A phenylalanine on a loop of the target, an ester cyclase from the Terrabacteria group, stood out at this site, set in a Trp-Phe-Gly-Phe stretch that faced a nanobody binder. All structures and effects below came from a structure prediction model rather than measurement, and real binding may differ.

Target: MAGNESRNKETVRRFYEEVANQGRLELIDEMAVPDHVEHNPFPQQSQGAEGLKQRVTMVRAAFNPRFTIEHLIAEGDQVAVMWSNRGTHVGDWFGFAPTGKEINTHGVDIHLLRDGRLAEHWDVVDLLDFLTKVGVLPTPPATARSQR

Starting nanobody: QVQLQESGGGLVQPGGSLRLSCAASGLDFDLYVMGWFRQAPGKEREFVAMIMLANGYTDYADSVKGRFTISRDNGKNTVYLQMDSLKPEDTAVYYCAAITIYDMLSGRRGREYSWGQGTQVTVSS

Folding the sequences together gives this model.
Amino acid sequence: MAGNESRNKETVRRFYEEVANQGRLELIDEMAVPDHVEHNPFPQQSQGAEGLKQRVTMVRAAFNPRFTIEHLIAEGDQVAVMWSNRGTHVGDWFGFAPTGKEINTHGVDIHLLRDGRLAEHWDVVDLLDFLTKVGVLPTPPATARSQR
Amino acid sequence: QVQLQESGGGLVQPGGSLRLSCAASGLDFDLYVMGWFRQAPGKEREFVAMIMLANGYTDYADSVKGRFTISRDNGKNTVYLQMDSLKPEDTAVYYCAAITIYDMLSGRRGREYSWGQGTQVTVSS
């Protein structure tokens, strides 16, 4: 139990540091099960470990990301990751042409592991900064104030 | 409240064509993705096509690529699905759907869709 959680946290930490940040996609073949399940796929993303490689490729091509793990919590076979990402919008992202702007996002991923390998993934991502900087959302209004 | 009204369904022979329309109201068009799903009898509802209304980006299910074309007319708040080279396996109820760009890209799919009432497409030899 505790040993499995430590191993699972190390697998997940390596995924962000070596795969997401450094682009070592070949490590997915050892870190993930071939039948990996994505619960929150991007448009055009396939399932399986090959889909996970595709997902990382898409994010890296568009944003050149730098993920930082802020919190990492394991329970049983699940690991939750609270992360931040400082990226630069350098590639096309579903029709949004690159803006060259720094994009700051954050979110939470949940990974289910099977025998120390990534097996399933869910996420929630705060996209406010991206959608504001590409012009889909307006700049948030200032807090209302007393006049004068 | 987002409201979606489909039209253009009907009966067609294999190899024929139909054009579906979906008129939308109650949404800021540029904040949304619109698309089409279909449900054949005894099957789960499945994705067909989508278009991001802000920039025109499209995606298609593999089963319809090259035969179906999704398009938009933002001035009429309408999305179209041109269906060519129709096959009997395209027979289904087709549902117009709308979701915010935020919900689609943030992983909250399915729970935040607005749906039309559906239009029947029947391809019969």

Residues were numbered sequentially along each chain, not by an antibody scheme. Each round changed the best binder so far, called the parent sequence, and changes were carried forward only where stated.

## Round 1: position 105

The change p.Leu105His replaced a CDR3 leucine that rested against target Phe94. As a result, much predicted affinity was lost. The variant could not be placed reliably, perhaps because histidine was too polar for this aromatic patch.

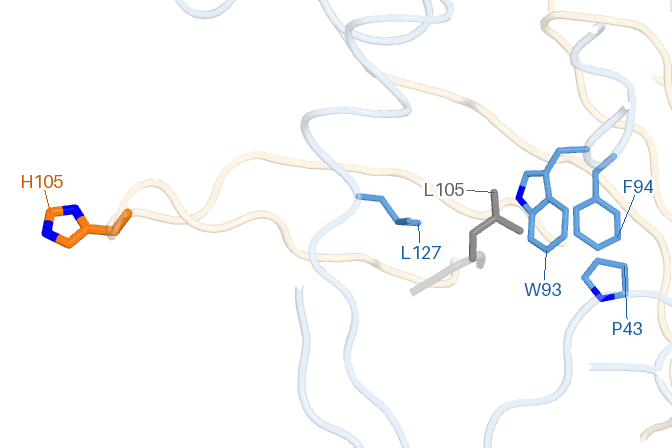
The p.Leu105His variant on the parent pose, with the old side chain gray, the new one orange, and target Pro43, Trp93, Phe94 and Leu127 blue. Throughout, dashed lines are the polar contacts of just the one model drawn; a bond that most other predictions lack is treated as absent in the text.

## Round 2: position 57

In CDR2, p.Tyr57His replaced a ring lying against target Phe94 and Gly95. Relative to the parent sequence, it was predicted to be detrimental to binding. Histidine reached only Gly95, and binder Asn55 lost its hydrogen bonds to that loop. New CDR3 contacts with target Phe96 and Phe130 apparently could not compensate for the smaller ring.

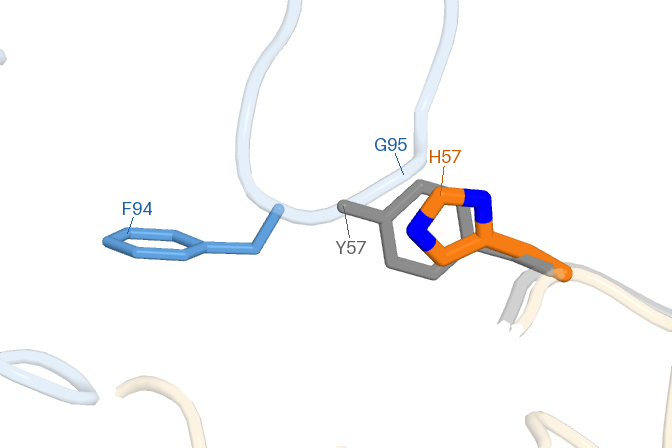
The p.Tyr57His change beside target Phe94 and Gly95, with the parent overlaid on the new pose.

## Round 3: position 107

The change p.Gly107Asn added a side chain where the CDR3 backbone hydrogen-bonded to target Asn40. The variant was predicted to bind less avidly than the parent sequence. The bond survived, and asparagine leaned on target Asn40 and Phe42, so the contacts did not explain the decline.

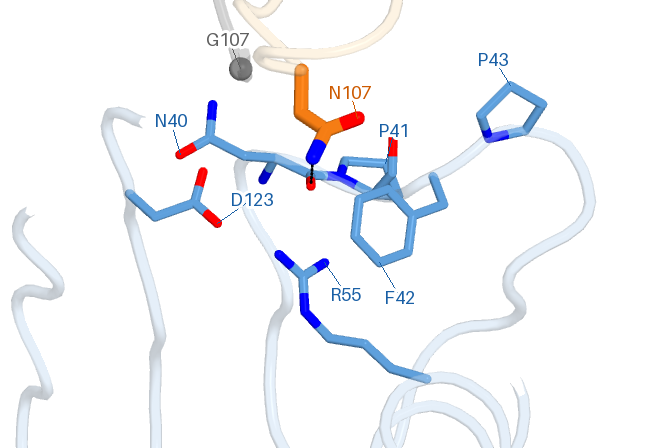
The p.Gly107Asn change near target Asn40, Pro41, Phe42 and Pro43.

## Round 4: positions 52 and 102

Here p.Met52Ala shortened a CDR2 residue touching target Phe94 and Phe96, while p.Tyr102Leu replaced a CDR3 tyrosine that met target Leu127 and Leu131 and hydrogen-bonded to the Val125 backbone. For the pair, predicted binding was far lower. No dependable complex emerged. Lost packing at either position could have been responsible.

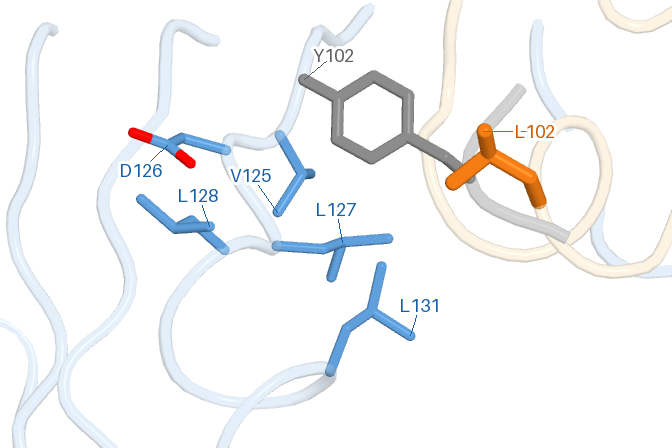
The p.Tyr102Leu change beside target Val125, Leu127 and Leu131.

## Round 5: positions 55 and 107

This round combined p.Asn55His with p.Gly107Glu. The CDR2 asparagine had hydrogen-bonded to the backbone of target Phe94 and Gly95, and the glycine to target Asn40. With both changes in place, the nanobody was expected to bind far more loosely. Its placement was uncertain, and the effects of added bulk and charge could not be separated.

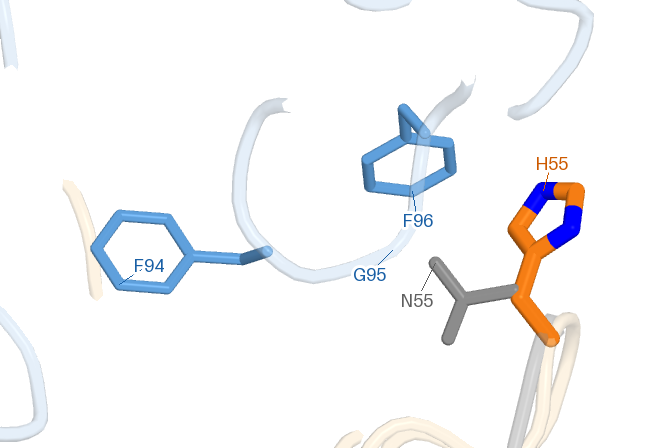
The p.Asn55His change on the parent pose, near target Phe94, Gly95 and Phe96.

## Round 6: position 109

In CDR3, p.Arg109Tyr replaced an arginine that only grazed target Pro41, Phe42 and Pro43. The change was predicted to be neutral for binding. Tyrosine merely brushed target Asn40, suggesting a peripheral position. Elsewhere, binder Ser106 gained a backbone hydrogen bond with target Val125, while binder Met52 lost touch with target Phe96.

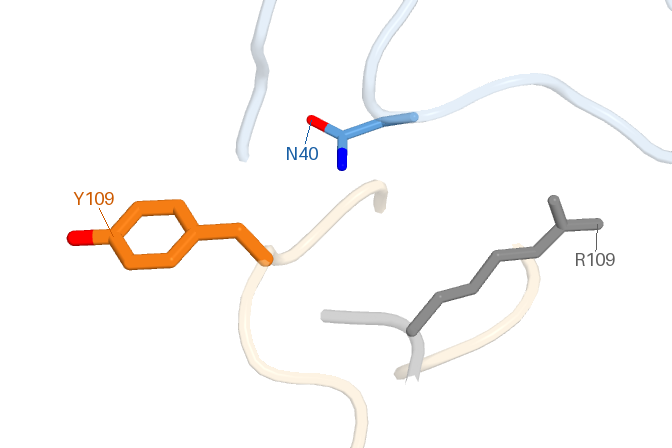
The p.Arg109Tyr change near target Asn40, with the parent overlaid on the new pose.

## Round 7: position 107

The change p.Gly107Ser put a small polar side chain on the residue whose backbone bonded to target Asn40. As a result, modelled affinity fell. Serine kept that bond and added others to target Arg55 and Asp123, though binder Met52 lost target Phe96. Since asparagine had also added contacts without benefit, the loop may have needed glycine's backbone freedom.

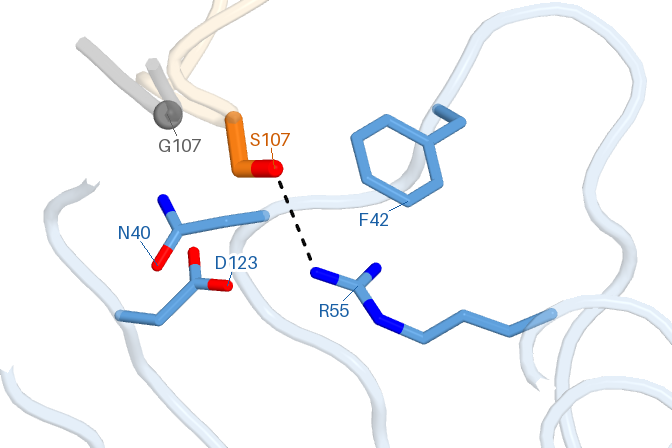
The p.Gly107Ser change among target Asn40, Phe42, Arg55 and Asp123.

## Round 8: position 55

With p.Asn55Asp, a carboxylate replaced the amide bonded to the backbone of target Phe94 and Gly95. This was expected to be very detrimental to binding compared with the parent sequence. No trustworthy pose was found. Aspartate resembles asparagine in shape, but its side chain cannot donate hydrogen bonds, and its charge probably sat poorly beside backbone carbonyls.

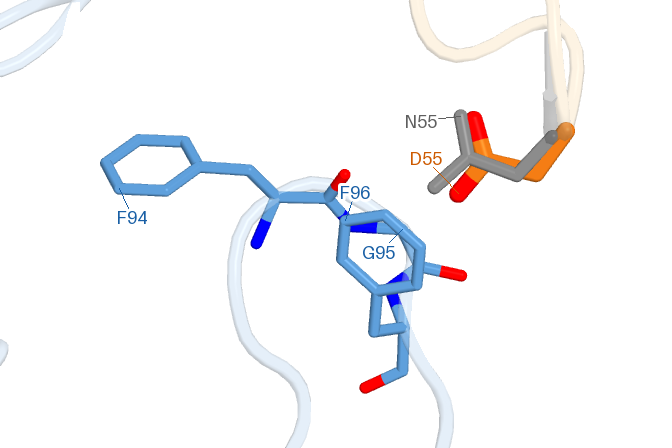
The p.Asn55Asp variant on the parent pose, beside target Phe94, Gly95 and Phe96.

## Round 9: positions 55 and 105

The changes p.Asn55Ser and p.Leu105Phe replaced the asparagine bonded to target Phe94 and Gly95 and the leucine resting on Phe94. The variant was predicted to bind more avidly, and it became the parent sequence.

Serine kept the Phe94 backbone bond and touched target Gly95 and Phe96. Phenylalanine spanned target Phe42, Pro43, Trp93 and Phe94, with its backbone bonded to Asn40. Binder Ala54 met target Phe96 in place of binder Met52, while binder Tyr57 lost target Gly95 and binder Tyr102 lost its bond to target Val125. A ring bridging two target loops plausibly helped, but neither change was tested alone.

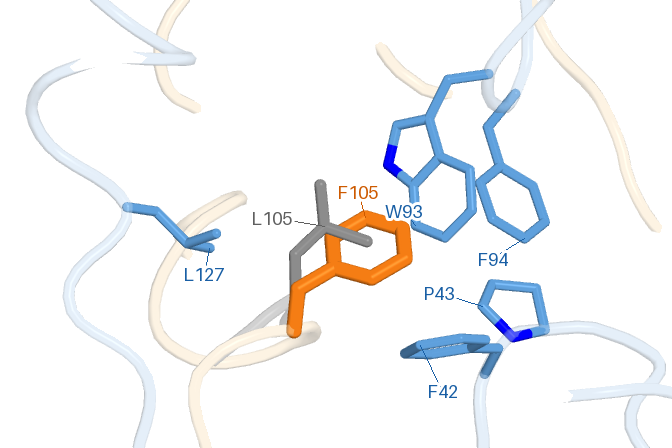
The p.Leu105Phe change among target Phe42, Pro43, Trp93, Phe94 and Leu127.

## Round 10: position 57

The change p.Tyr57Asp removed a tyrosine that now hydrogen-bonded to target Gln44 and lay against Phe94. For this variant, computed binding was much lower. It could not be positioned with confidence. A short, charged side chain was presumably a poor substitute for a ring covering nonpolar surface.

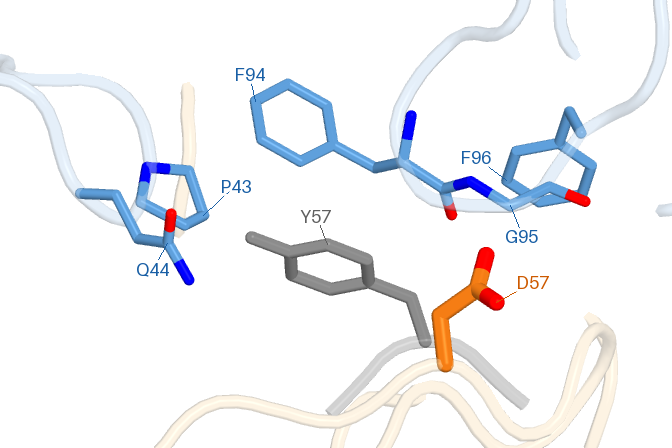
The p.Tyr57Asp variant on the parent pose, near target Pro43, Gln44 and Phe94.

## Round 11: positions 54 and 57

In CDR2, p.Ala54Val enlarged a residue touching target Phe96, and p.Tyr57Leu replaced the tyrosine linking target Gln44 and Phe94. With both installed, the nanobody was predicted to bind much more loosely.

Both new residues kept their phenylalanine contacts, but leucine lacked the Gln44 bond. Binder Asp59 shifted its bond to that glutamine's backbone, binder Ser55 lost target Phe96, and binder Gly107 regained its bond to target Asn40. Losing tyrosine or crowding by valine may have done the damage.

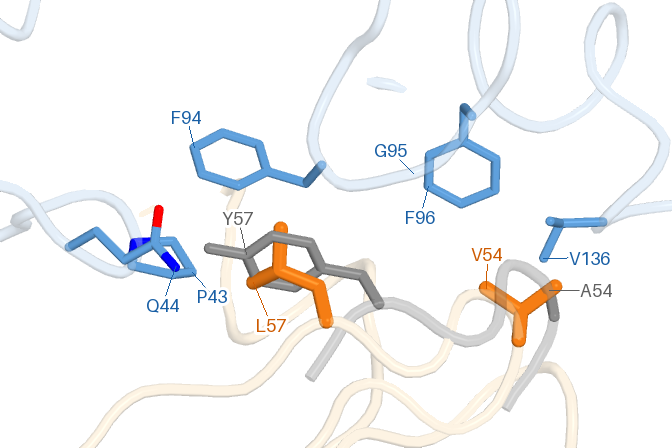
The p.Ala54Val and p.Tyr57Leu changes near target Gln44, Phe94 and Phe96.

## Round 12: position 55

The change p.Ser55Thr added a methyl group to the serine that bonded to the target's Phe94 backbone and touched Gly95 and Phe96. It was modelled as neutral for binding, and serine stayed. Threonine preserved those contacts, and binder Met52 regained target Phe96. Either small hydroxyl side chain seemed to serve.

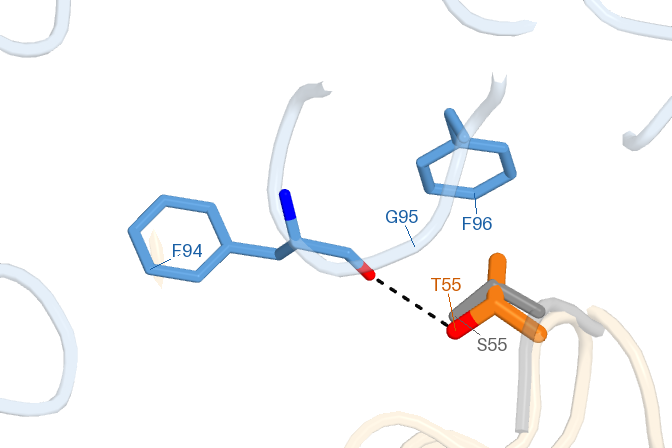
The p.Ser55Thr change beside target Phe94, Gly95 and Phe96.

## Round 13: position 106

In CDR3, p.Ser106Arg replaced a serine that shared a backbone hydrogen bond with target Val125. As a result, predicted affinity dropped. The arginine's backbone bonded to target Asn40 instead, and binder Phe105 lost target Phe42 and Pro43, suggesting that the long side chain had shifted the loop.

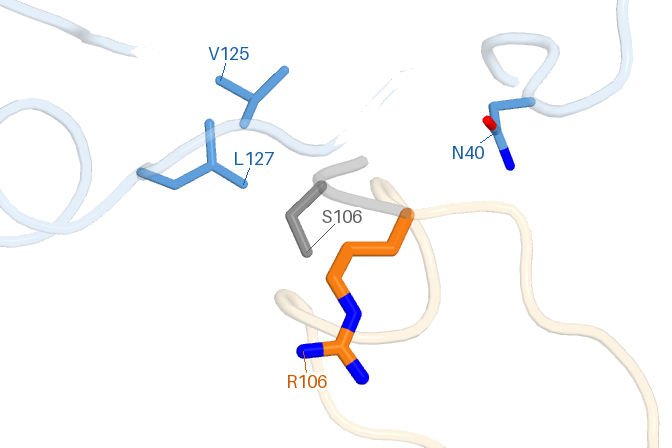
The p.Ser106Arg change near target Asn40, Val125 and Leu127.

## Round 14: positions 57 and 106

This round paired p.Tyr57Asn, at the contact with target Gln44 and Phe94, with p.Ser106Tyr, at the backbone link to target Val125. Together they were predicted to be highly detrimental to binding. The model gave no reliable arrangement. Both positions had been sensitive to single changes, so either could have contributed.

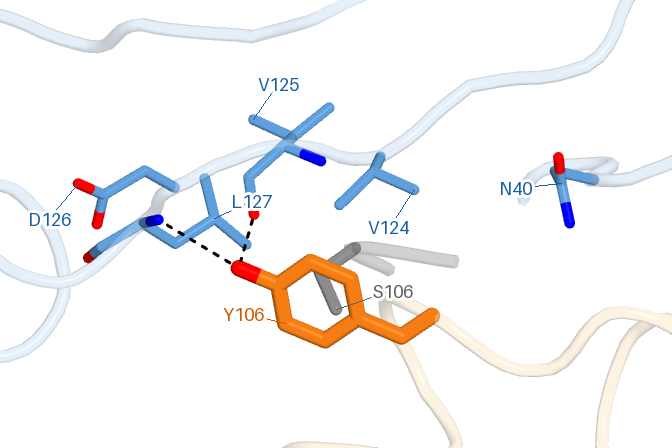
The p.Ser106Tyr change near target Asn40 and Val124 through Leu127.

## Round 15: position 52

The change p.Met52Phe replaced a flexible CDR2 methionine lying against target Phe94. The variant was expected to bind more avidly than the parent sequence, and it was carried forward. The ring kept Phe94 and reached target Pro43, which binder Met50 now also touched. Binder Ile101 gained target Phe96, while binder Leu31 lost target Leu137. A broad, rigid side chain probably filled the space between the target loops better.

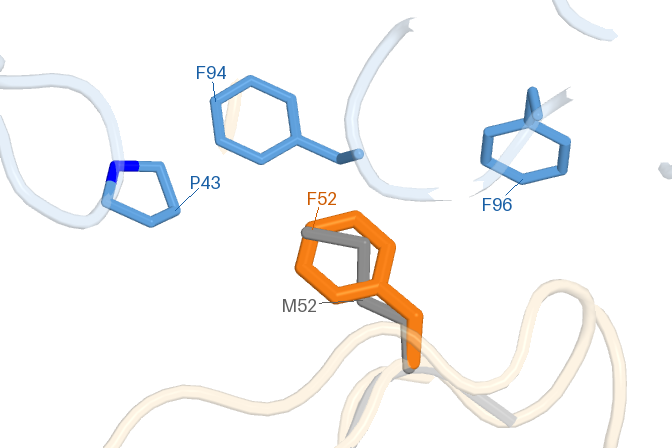
The p.Met52Phe change among target Pro43, Phe94 and Phe96.

## Round 16: positions 57 and 58

Here p.Tyr57Arg replaced the ring contacting target Gln44 and Phe94, and p.Thr58His altered a neighbour that only skimmed Gln44. For the pair, expected binding was far lower. No credible pose resulted. Earlier rounds made the lost tyrosine a likely cause, although histidine's part remained unknown.

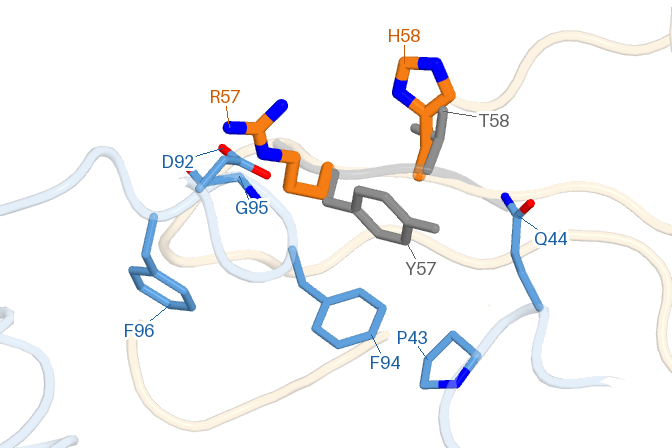
The p.Tyr57Arg and p.Thr58His changes on the parent pose, near target Gln44, Asp92 and Phe94.

## What the predictions favored

The best design carried p.Met52Phe, p.Asn55Ser and p.Leu105Phe. It was predicted to bind far better than the starting nanobody, with a confidently modelled interface.

Final nanobody: QVQLQESGGGLVQPGGSLRLSCAASGLDFDLYVMGWFRQAPGKEREFVAMIFLASGYTDYADSVKGRFTISRDNGKNTVYLQMDSLKPEDTAVYYCAAITIYDMFSGRRGREYSWGQGTQVTVSS

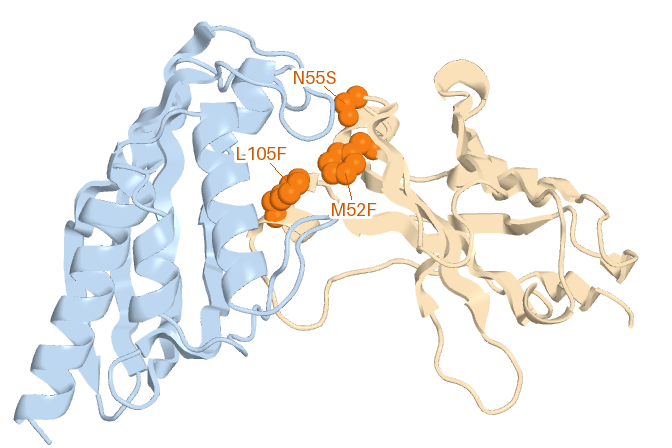
The whole final complex, with the target pale blue, the binder pale orange and side chains differing from the start as orange spheres.

The predictions favored aromatic side chains linking the target's loops around Pro43 and Phe94: phenylalanine at binder positions 52 and 105, and tyrosine at 57, which also bonded to target Gln44. At binder position 55 they favored a small, neutral hydrogen-bond donor such as serine or threonine, although serine's contribution was never separated from that of binder Phe105.

Around this core, binder Leu31, Ile101 and Tyr102 covered the nonpolar surface of target Leu127, Leu131 and Val136, while binder Asp59 and Arg111 bonded to target Gln44 and the Pro41 backbone, respectively. None of these was changed on its own.

In the binder, the predictions disfavored every replacement tried for Tyr57, as well as histidine at 105, aspartate at 55 and bulky residues at 106. They also favored keeping glycine at 107, even where a side chain offered extra contacts.